Q: What is the target?

A: It is a JAB domain-containing protein from Arcobacteraceae, possibly just one domain of it.

Q: These are the sequences.

Target: MNKFKFDIKNLKVYISEELKQNLLTFRQFEFDNERGGVILGKLYPQDNTIEITHFFEGRLLESSEYGLELDIDYLQDNIEHIWEESNGLITYLGDWHTHPQQCAEPSFIDLKTFFLNYYKSKVQQNVLLYLILGRKEHWFKSFNGLKFYKINILGRRK

Starting minibinder: MKDYYNYFFSFIKDFYDENPGGFDLEEAEKKIDENEEELKKYYEAGDIEKVLEKLLELLEEAQ

Co-folded model of the target and the binder:
Amino acid sequence: MNKFKFDIKNLKVYISEELKQNLLTFRQFEFDNERGGVILGKLYPQDNTIEITHFFEGRLLESSEYGLELDIDYLQDNIEHIWEESNGLITYLGDWHTHPQQCAEPSFIDLKTFFLNYYKSKVQQNVLLYLILGRKEHWFKSFNGLKFYKINILGRRK
Amino acid sequence: MKDYYNYFFSFIKDFYDENPGGFDLEEAEKKIDENEEELKKYYEAGDIEKVLEKLLELLEEAQ
């Protein structure tokens, strides 16, 4: 049972402009190898809000233009370290990776991986975020274990 | 209609909507029918992970 329950249809996601710009530096162009990693951030269940604080790149075991395998132990060690240093405030939110196309769309393998990852992940919240970074348009969804939902990305809070 | 069929067919339609043309919808529905007893067993046991793993296998076969 999840300790933190979000209303996924009305979920708000914040990401700083600085972090958005850093994210664009990961874009995969033609003949570049796929990149990927984890999304980290803070949970605000009282406000039905998730704040993304990191797009952390994983360590490669294998990468090609069409596929990526990451060192899971490396990722978990870094997630745990950040979680400990933040006194449990920054936690695992989901995964990101790149596609070389202008408009990112998930493959069958991507969707299979997202579904299976949700049930293998030991998180306190009932949602995960999945991002596929394209060159111009990205595929960015929240997932509750059954359905993908459009993310309402809020801009800068003033 | 049986509750577990609604779950299975909703799953494949939602999956297809995110990856249109990634598999044959009619073949996937046929494979669910052919594997109803196994899927029903997992569903009624509340083993959603096994339901999901089996459904994904059937979609993969319908590519």
């Amino acid at each position: 049972m999840n300790k933190f329950k979000f209303d996924i249809k009305n979920l708000k996601v914040y990401i700083s402009e600085e972090l958005k710009q850093n994210l664009l530096t990961f874009r995969q162009f033609e003949f570049d190898n796929e990149r990927g990693g984890v999304i980290l951030g803070k949970l605000y269940p009282q406000d039905n809000t998730i704040e993304i604080t990191h797009f952390f790149e994983g360590r490669l075991l294998e990468s090609s233009e069409y596929g990526l395998e990451l060192d899971i132990d490396y990722l978990q060690d870094n997630i745990e370290h950040i979680w400990e240093e933040s006194n449990g405030l920054i936690t695992y939110l989901g995964d990101w990776h790149t596609h070389p196309q202008q408009c990112a769309e998930p493959s069958f393998i991507d969707l299979k991986t997202f579904f299976l990852n949700y049930y293998k992940s030991k998180v306190q919240q009932n949602v995960l975020l999945y991002l596929i970074l394209g060159r111009k348009e990205h595929w960015f969804k929240s997932f509750n274990g059954l359905k993908f939902y459009k993310i309402n990305i809020l801009g800068r809070r003033k | 209609m049986k509750d577990y069929y609604n779950y299975f067919f909703s799953f494949i339609k939602d999956f297809y909507d995110e990856n249109p043309g990634g598999f044959d919808l009619e073949e996937a529905e046929k494979k669910i029918d052919e594997n109803e007893e196994e899927l029903k067993k997992y569903y009624e046991a509340g083993d959603i992970e096994k339901v999901l793993e089996k459904l994904l296998e059937l979609l993969e076969e319908a590519q």

Where does the binder sit?

A: Its first and third helices lie against a target helix carrying Phe108, Leu111, Lys112, Phe115, Leu116 and Tyr119, beside strand and loop residues including Trp139, Lys141 and Leu146 to Phe148. All structures and outcomes here come from computation, not from laboratory measurement.

Q: The first step edits the binder's third helix, Glu49 to Val and Leu56 to Phe. What happens?

A: Predicted binding is stronger, and this becomes the current lead. Glu49 had no steady contact, whereas Val reaches target Lys120. Leu56 touched target Lys112 and Leu116; Phe meets Phe108, Lys112 and Phe115. Added nonpolar contact may outweigh the loss of binder Glu18's polar links, but neither edit can be credited alone.

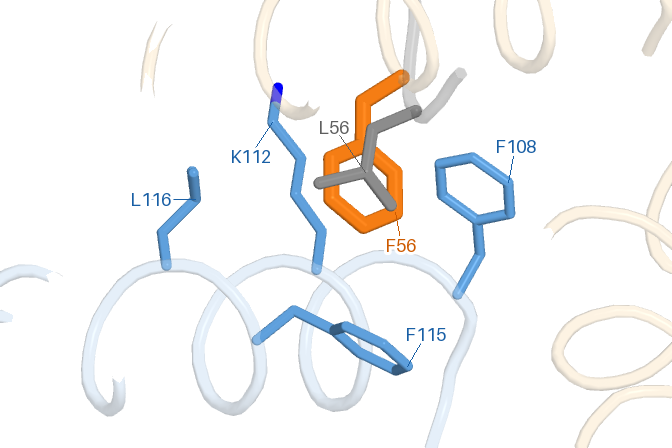
Leu56 to Phe near target Phe108, Lys112, Phe115 and Leu116, with the old side chain gray, the new one orange and target residues blue. Only one of the repeated predictions is pictured each time, with dashes for its possible hydrogen bonds; only those that persist from model to model count as bonds in the text.

Q: What about Leu59 to Phe, in the same helix?

A: This is expected to reduce affinity, so Leu stays. Either residue touches target Phe108, but the pose shifts, and binder Phe15 loses target Phe108 and Phe115. The ring may be too bulky here.

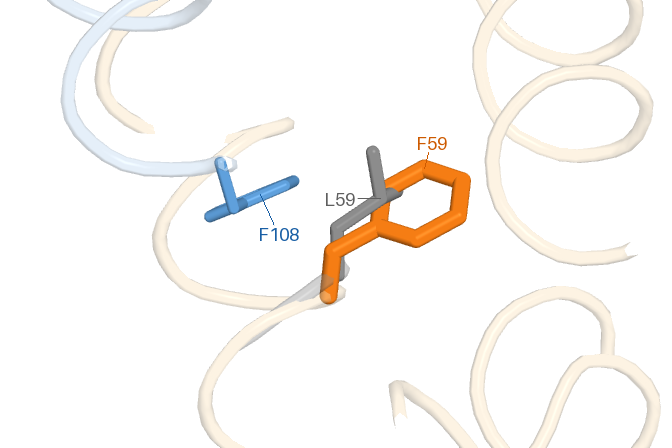
Leu59 to Phe beside target Phe108.

Q: And Leu59 to Tyr?

A: Predicted binding is much weaker, and the edit is dropped. Tyr also reaches target Phe108, with a similar shift and the same losses at binder Phe15. Its hydroxyl may add a polar penalty to the awkward bulk.

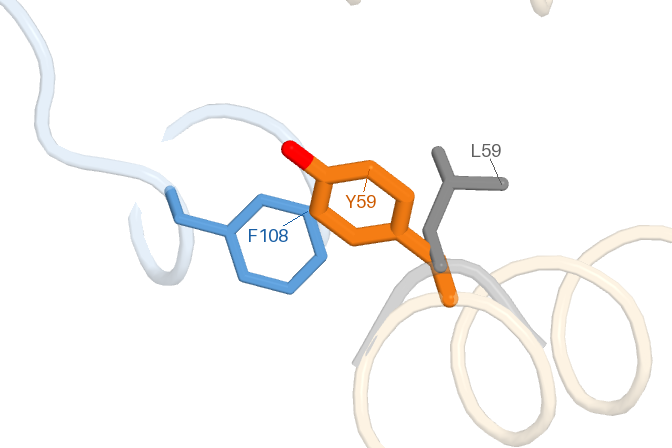
Leu59 to Tyr beside target Phe108.

Q: How does Phe11 to Val fare, in the first helix?

A: It is expected to enhance affinity greatly and joins the current lead. Val keeps the contact with target Phe115. Binder Glu18 regains a hydrogen bond to target Trp139 and a salt bridge with Lys141, while binder Ser10 picks up target Leu146. A smaller side chain plausibly lets this helix settle better.

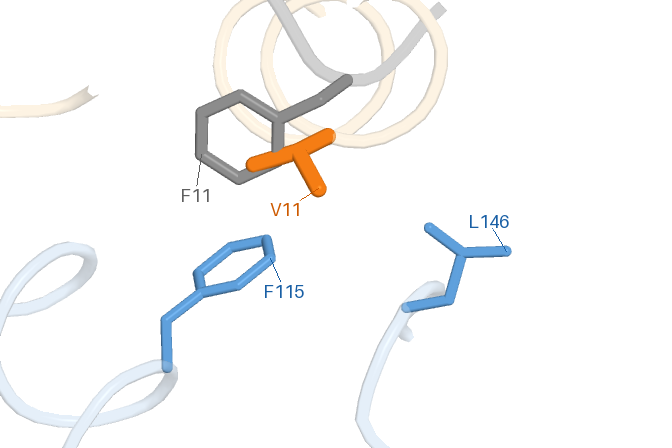
Phe11 to Val with target Phe115 and Leu146.

Q: What does Leu52 to Ile do, in the third helix?

A: It makes predicted binding far weaker, so Leu remains. Leu spans target Phe115, Leu116 and Tyr119, while Ile misses Tyr119. The two are the same size, so branching closer to the backbone probably spoils the fit.

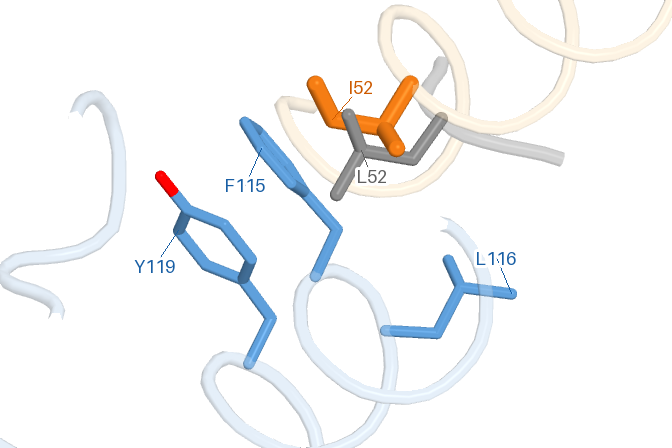
Leu52 to Ile with target Phe115, Leu116 and Tyr119.

Q: Next is Phe56 to Tyr.

A: Expected affinity falls sharply, and Phe is kept. Both rings contact target Lys112, Phe115 and Leu116, so those contacts don't explain it. One possibility is that the hydroxyl is partly buried without a hydrogen-bond partner.

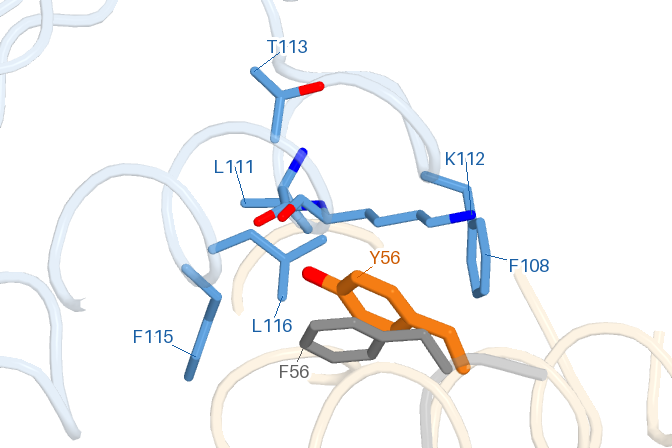
Phe56 to Tyr amid target Phe108, Leu111, Lys112, Thr113, Phe115 and Leu116.

Q: What follows from Leu59 to Lys?

A: Predicted binding is much weaker, and the current lead stands. Leu rested against target Phe108, but with Lys no reliable binding arrangement emerges. A charge likely suits this nonpolar contact poorly.

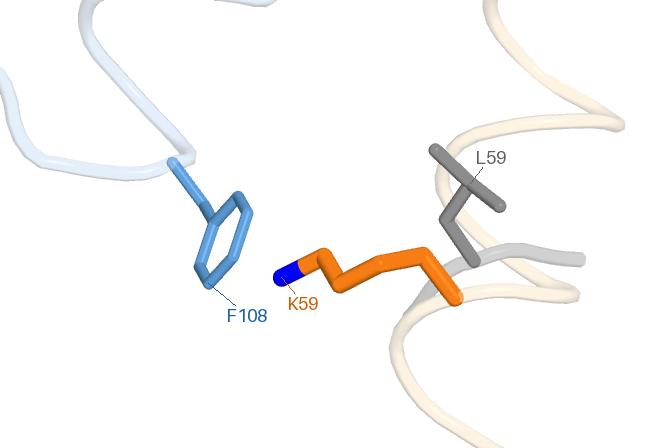
Leu59 to Lys with target Phe108.

Q: What about Asp14 to Met together with Glu18 to Lys, in the first helix?

A: The pair is expected to reduce affinity and is set aside. Met trades Asp's contact with target Lys147 for Leu111 and Phe115. Lys18 keeps target Leu111 and hydrogen-bonds to the Pro106 backbone, but loses Glu's links to Trp139, Lys141 and Phe148. Reversing the charge near target Lys141 may be costly, though the two effects can't be separated.

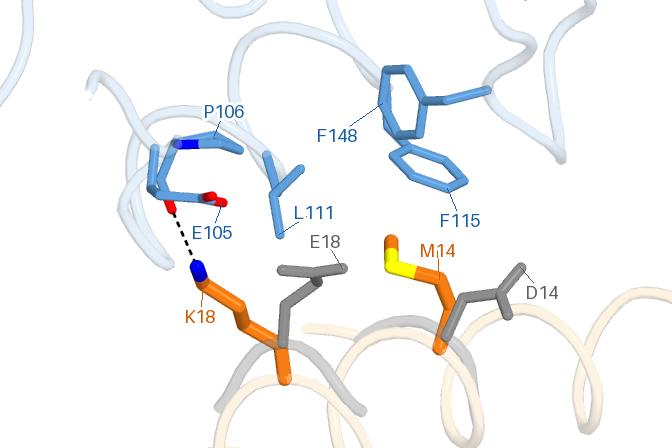
Asp14 to Met and Glu18 to Lys, the old binder overlaid on the new pose, with target Glu105, Pro106, Leu111, Phe115 and Phe148.

Q: And Gly22 to Ala with Phe23 to Leu, in the binder's loop?

A: Predicted binding is far weaker, so neither is adopted. Both original residues only graze target Phe108; Ala now rests on it, while Leu stays marginal. Gly may permit a backbone turn the loop needs, or Phe may support the binder's fold. The contacts don't settle it.

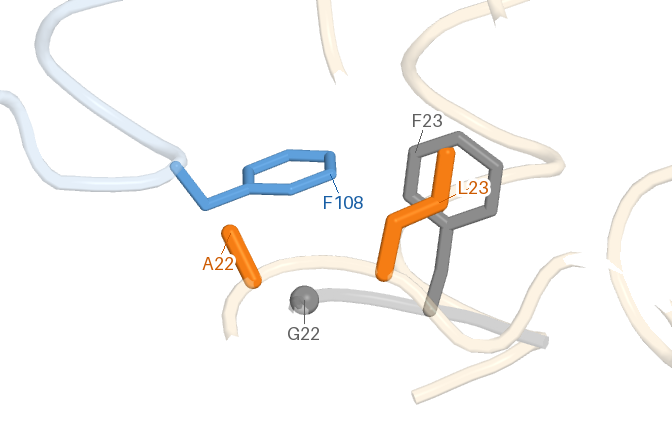
Gly22 to Ala and Phe23 to Leu near target Phe108.

Q: How does Tyr7 to Arg turn out, early in the first helix?

A: It is expected to reduce affinity greatly and is discarded. Arg still touches target Leu146, but the pose moves, separating binder Asp14 from target Lys147 and binder Phe15 from target Phe115. A flexible, charged chain may brace this end less well than a ring.

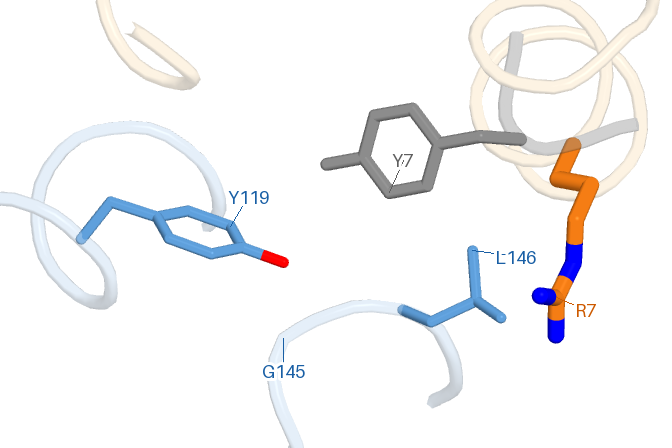
Tyr7 to Arg with target Tyr119, Gly145 and Leu146.

Q: What about Gly22 to Asn by itself?

A: Predicted binding is much weaker, and Gly stays. Asn makes fuller contact with target Phe108 than Gly did, which doesn't explain the loss. Together with the Ala variant, this suggests the loop needs glycine's backbone freedom or small size.

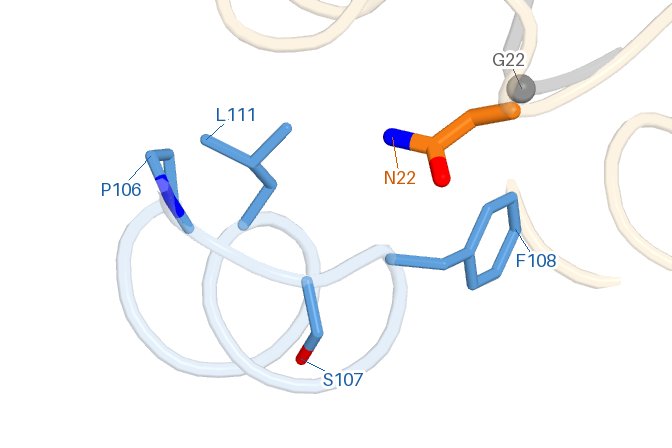
Gly22 to Asn near target Pro106, Ser107, Phe108 and Leu111.

Q: What comes of Phe15 to Tyr, in the first helix?

A: A large drop in affinity is expected, so the current lead keeps Phe. It nestles among target Phe108, Leu111 and Phe115, whereas Tyr loses Phe115. This oily cluster probably accommodates a hydroxyl badly.

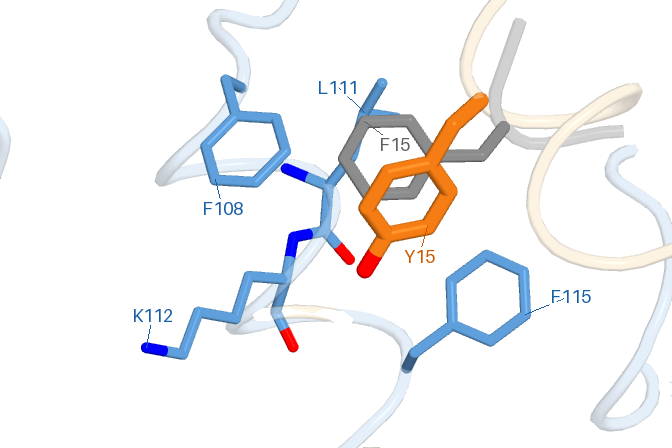
Phe15 to Tyr with target Phe108, Leu111, Lys112 and Phe115.

Q: And Leu59 to Met?

A: Predicted binding is weaker, so Leu is retained. Met preserves the contact with target Phe108, but binder Gln63 loses its own. Given the Phe, Tyr and Lys results, this position seems to favor Leu's compact shape as well as its nonpolar character.

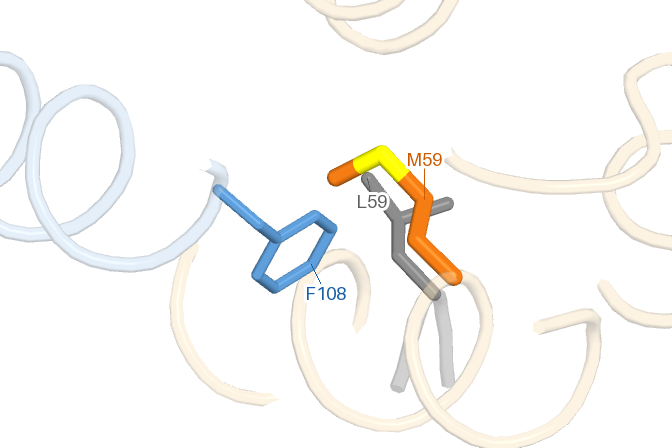
Leu59 to Met beside target Phe108.

Q: What is the effect of Asn19 to Trp, in the loop?

A: Expected affinity is far lower, and the edit is left out. Asn touches target Leu111; Trp adds target Phe108, but binder Gln63 loses that residue. The large ring may crowd this corner.

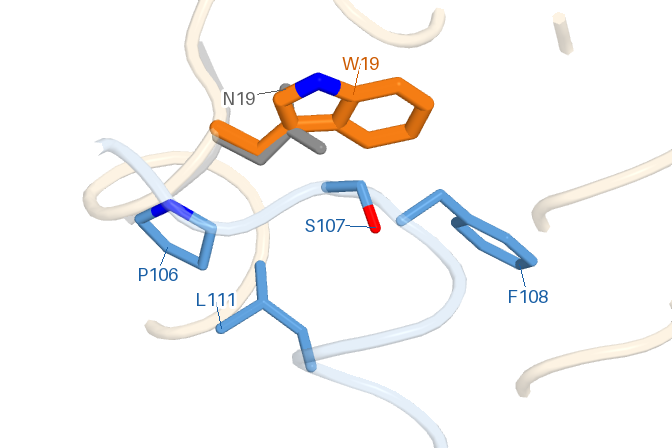
Asn19 to Trp near target Pro106, Ser107, Phe108 and Leu111.

Q: How about Tyr7 to Phe?

A: This is expected to enhance affinity and enters the current lead. Both rings lie against target Leu146, so the contacts offer no clear reason. Considering Arg too, a purely nonpolar ring may suit this spot best.

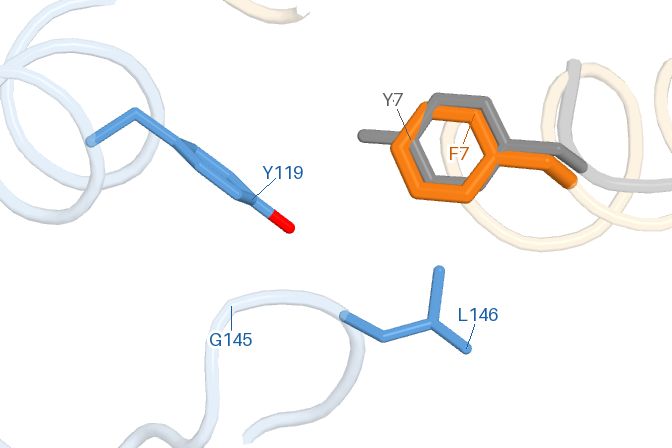
Tyr7 to Phe with target Tyr119, Gly145 and Leu146.

Q: And Ser10 to Asp, in the same helix?

A: Predicted binding is essentially unchanged, and Ser stays. Either residue touches target Leu146, and the added charge gains no partner.

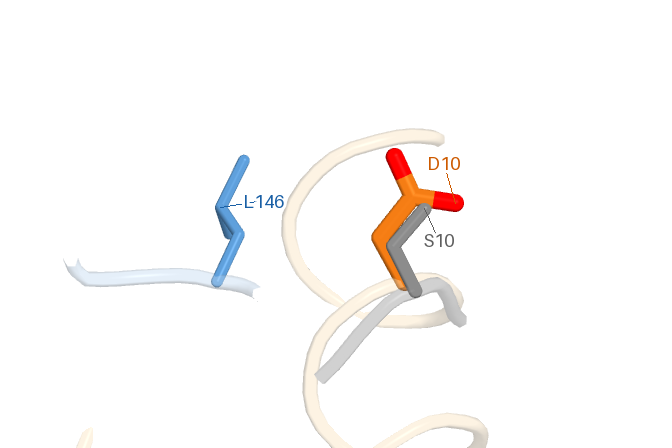
Ser10 to Asp beside target Leu146.

Q: Which design is best overall?

A: The one combining Tyr7 to Phe, Phe11 to Val, Glu49 to Val and Leu56 to Phe. Its predicted binding is much stronger than the starting design's, and its interface is modelled with confidence.

Final sequence: MKDYYNFFFSVIKDFYDENPGGFDLEEAEKKIDENEEELKKYYEAGDIVKVLEKLFELLEEAQ

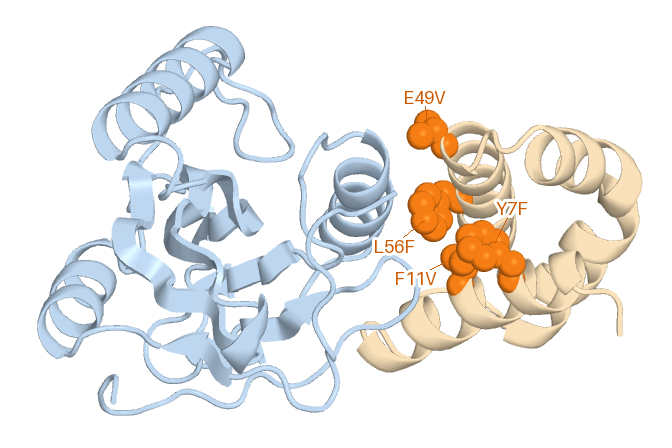
The final complex, with the target pale blue, the binder pale orange and side chains that differ from the start as orange spheres.

Q: What does this target want from a binder?

A: The predictions favor a closely fitted nonpolar surface along the target helix. Binder Phe15 and Phe56 supply rings around target Phe115, with small Val11 alongside. Binder Leu52, Ile48 and Val49 cover target Tyr119, while binder Leu59 meets target Phe108 and binder Phe7 meets target Leu146.

At the edges, the favored design keeps polar partners: binder Glu18 for target Trp139 and Lys141, binder Glu60 for target Lys112, and binder Asp14 and Asn19 for the target's backbone. It also keeps Gly22 in its loop.

The predictions argue against hydroxyl-bearing rings at binder positions 15 and 56, charge at 7 and 59, bulky rings at 11, 19 and 59, and even conservative swaps such as Ile at 52 or Met at 59.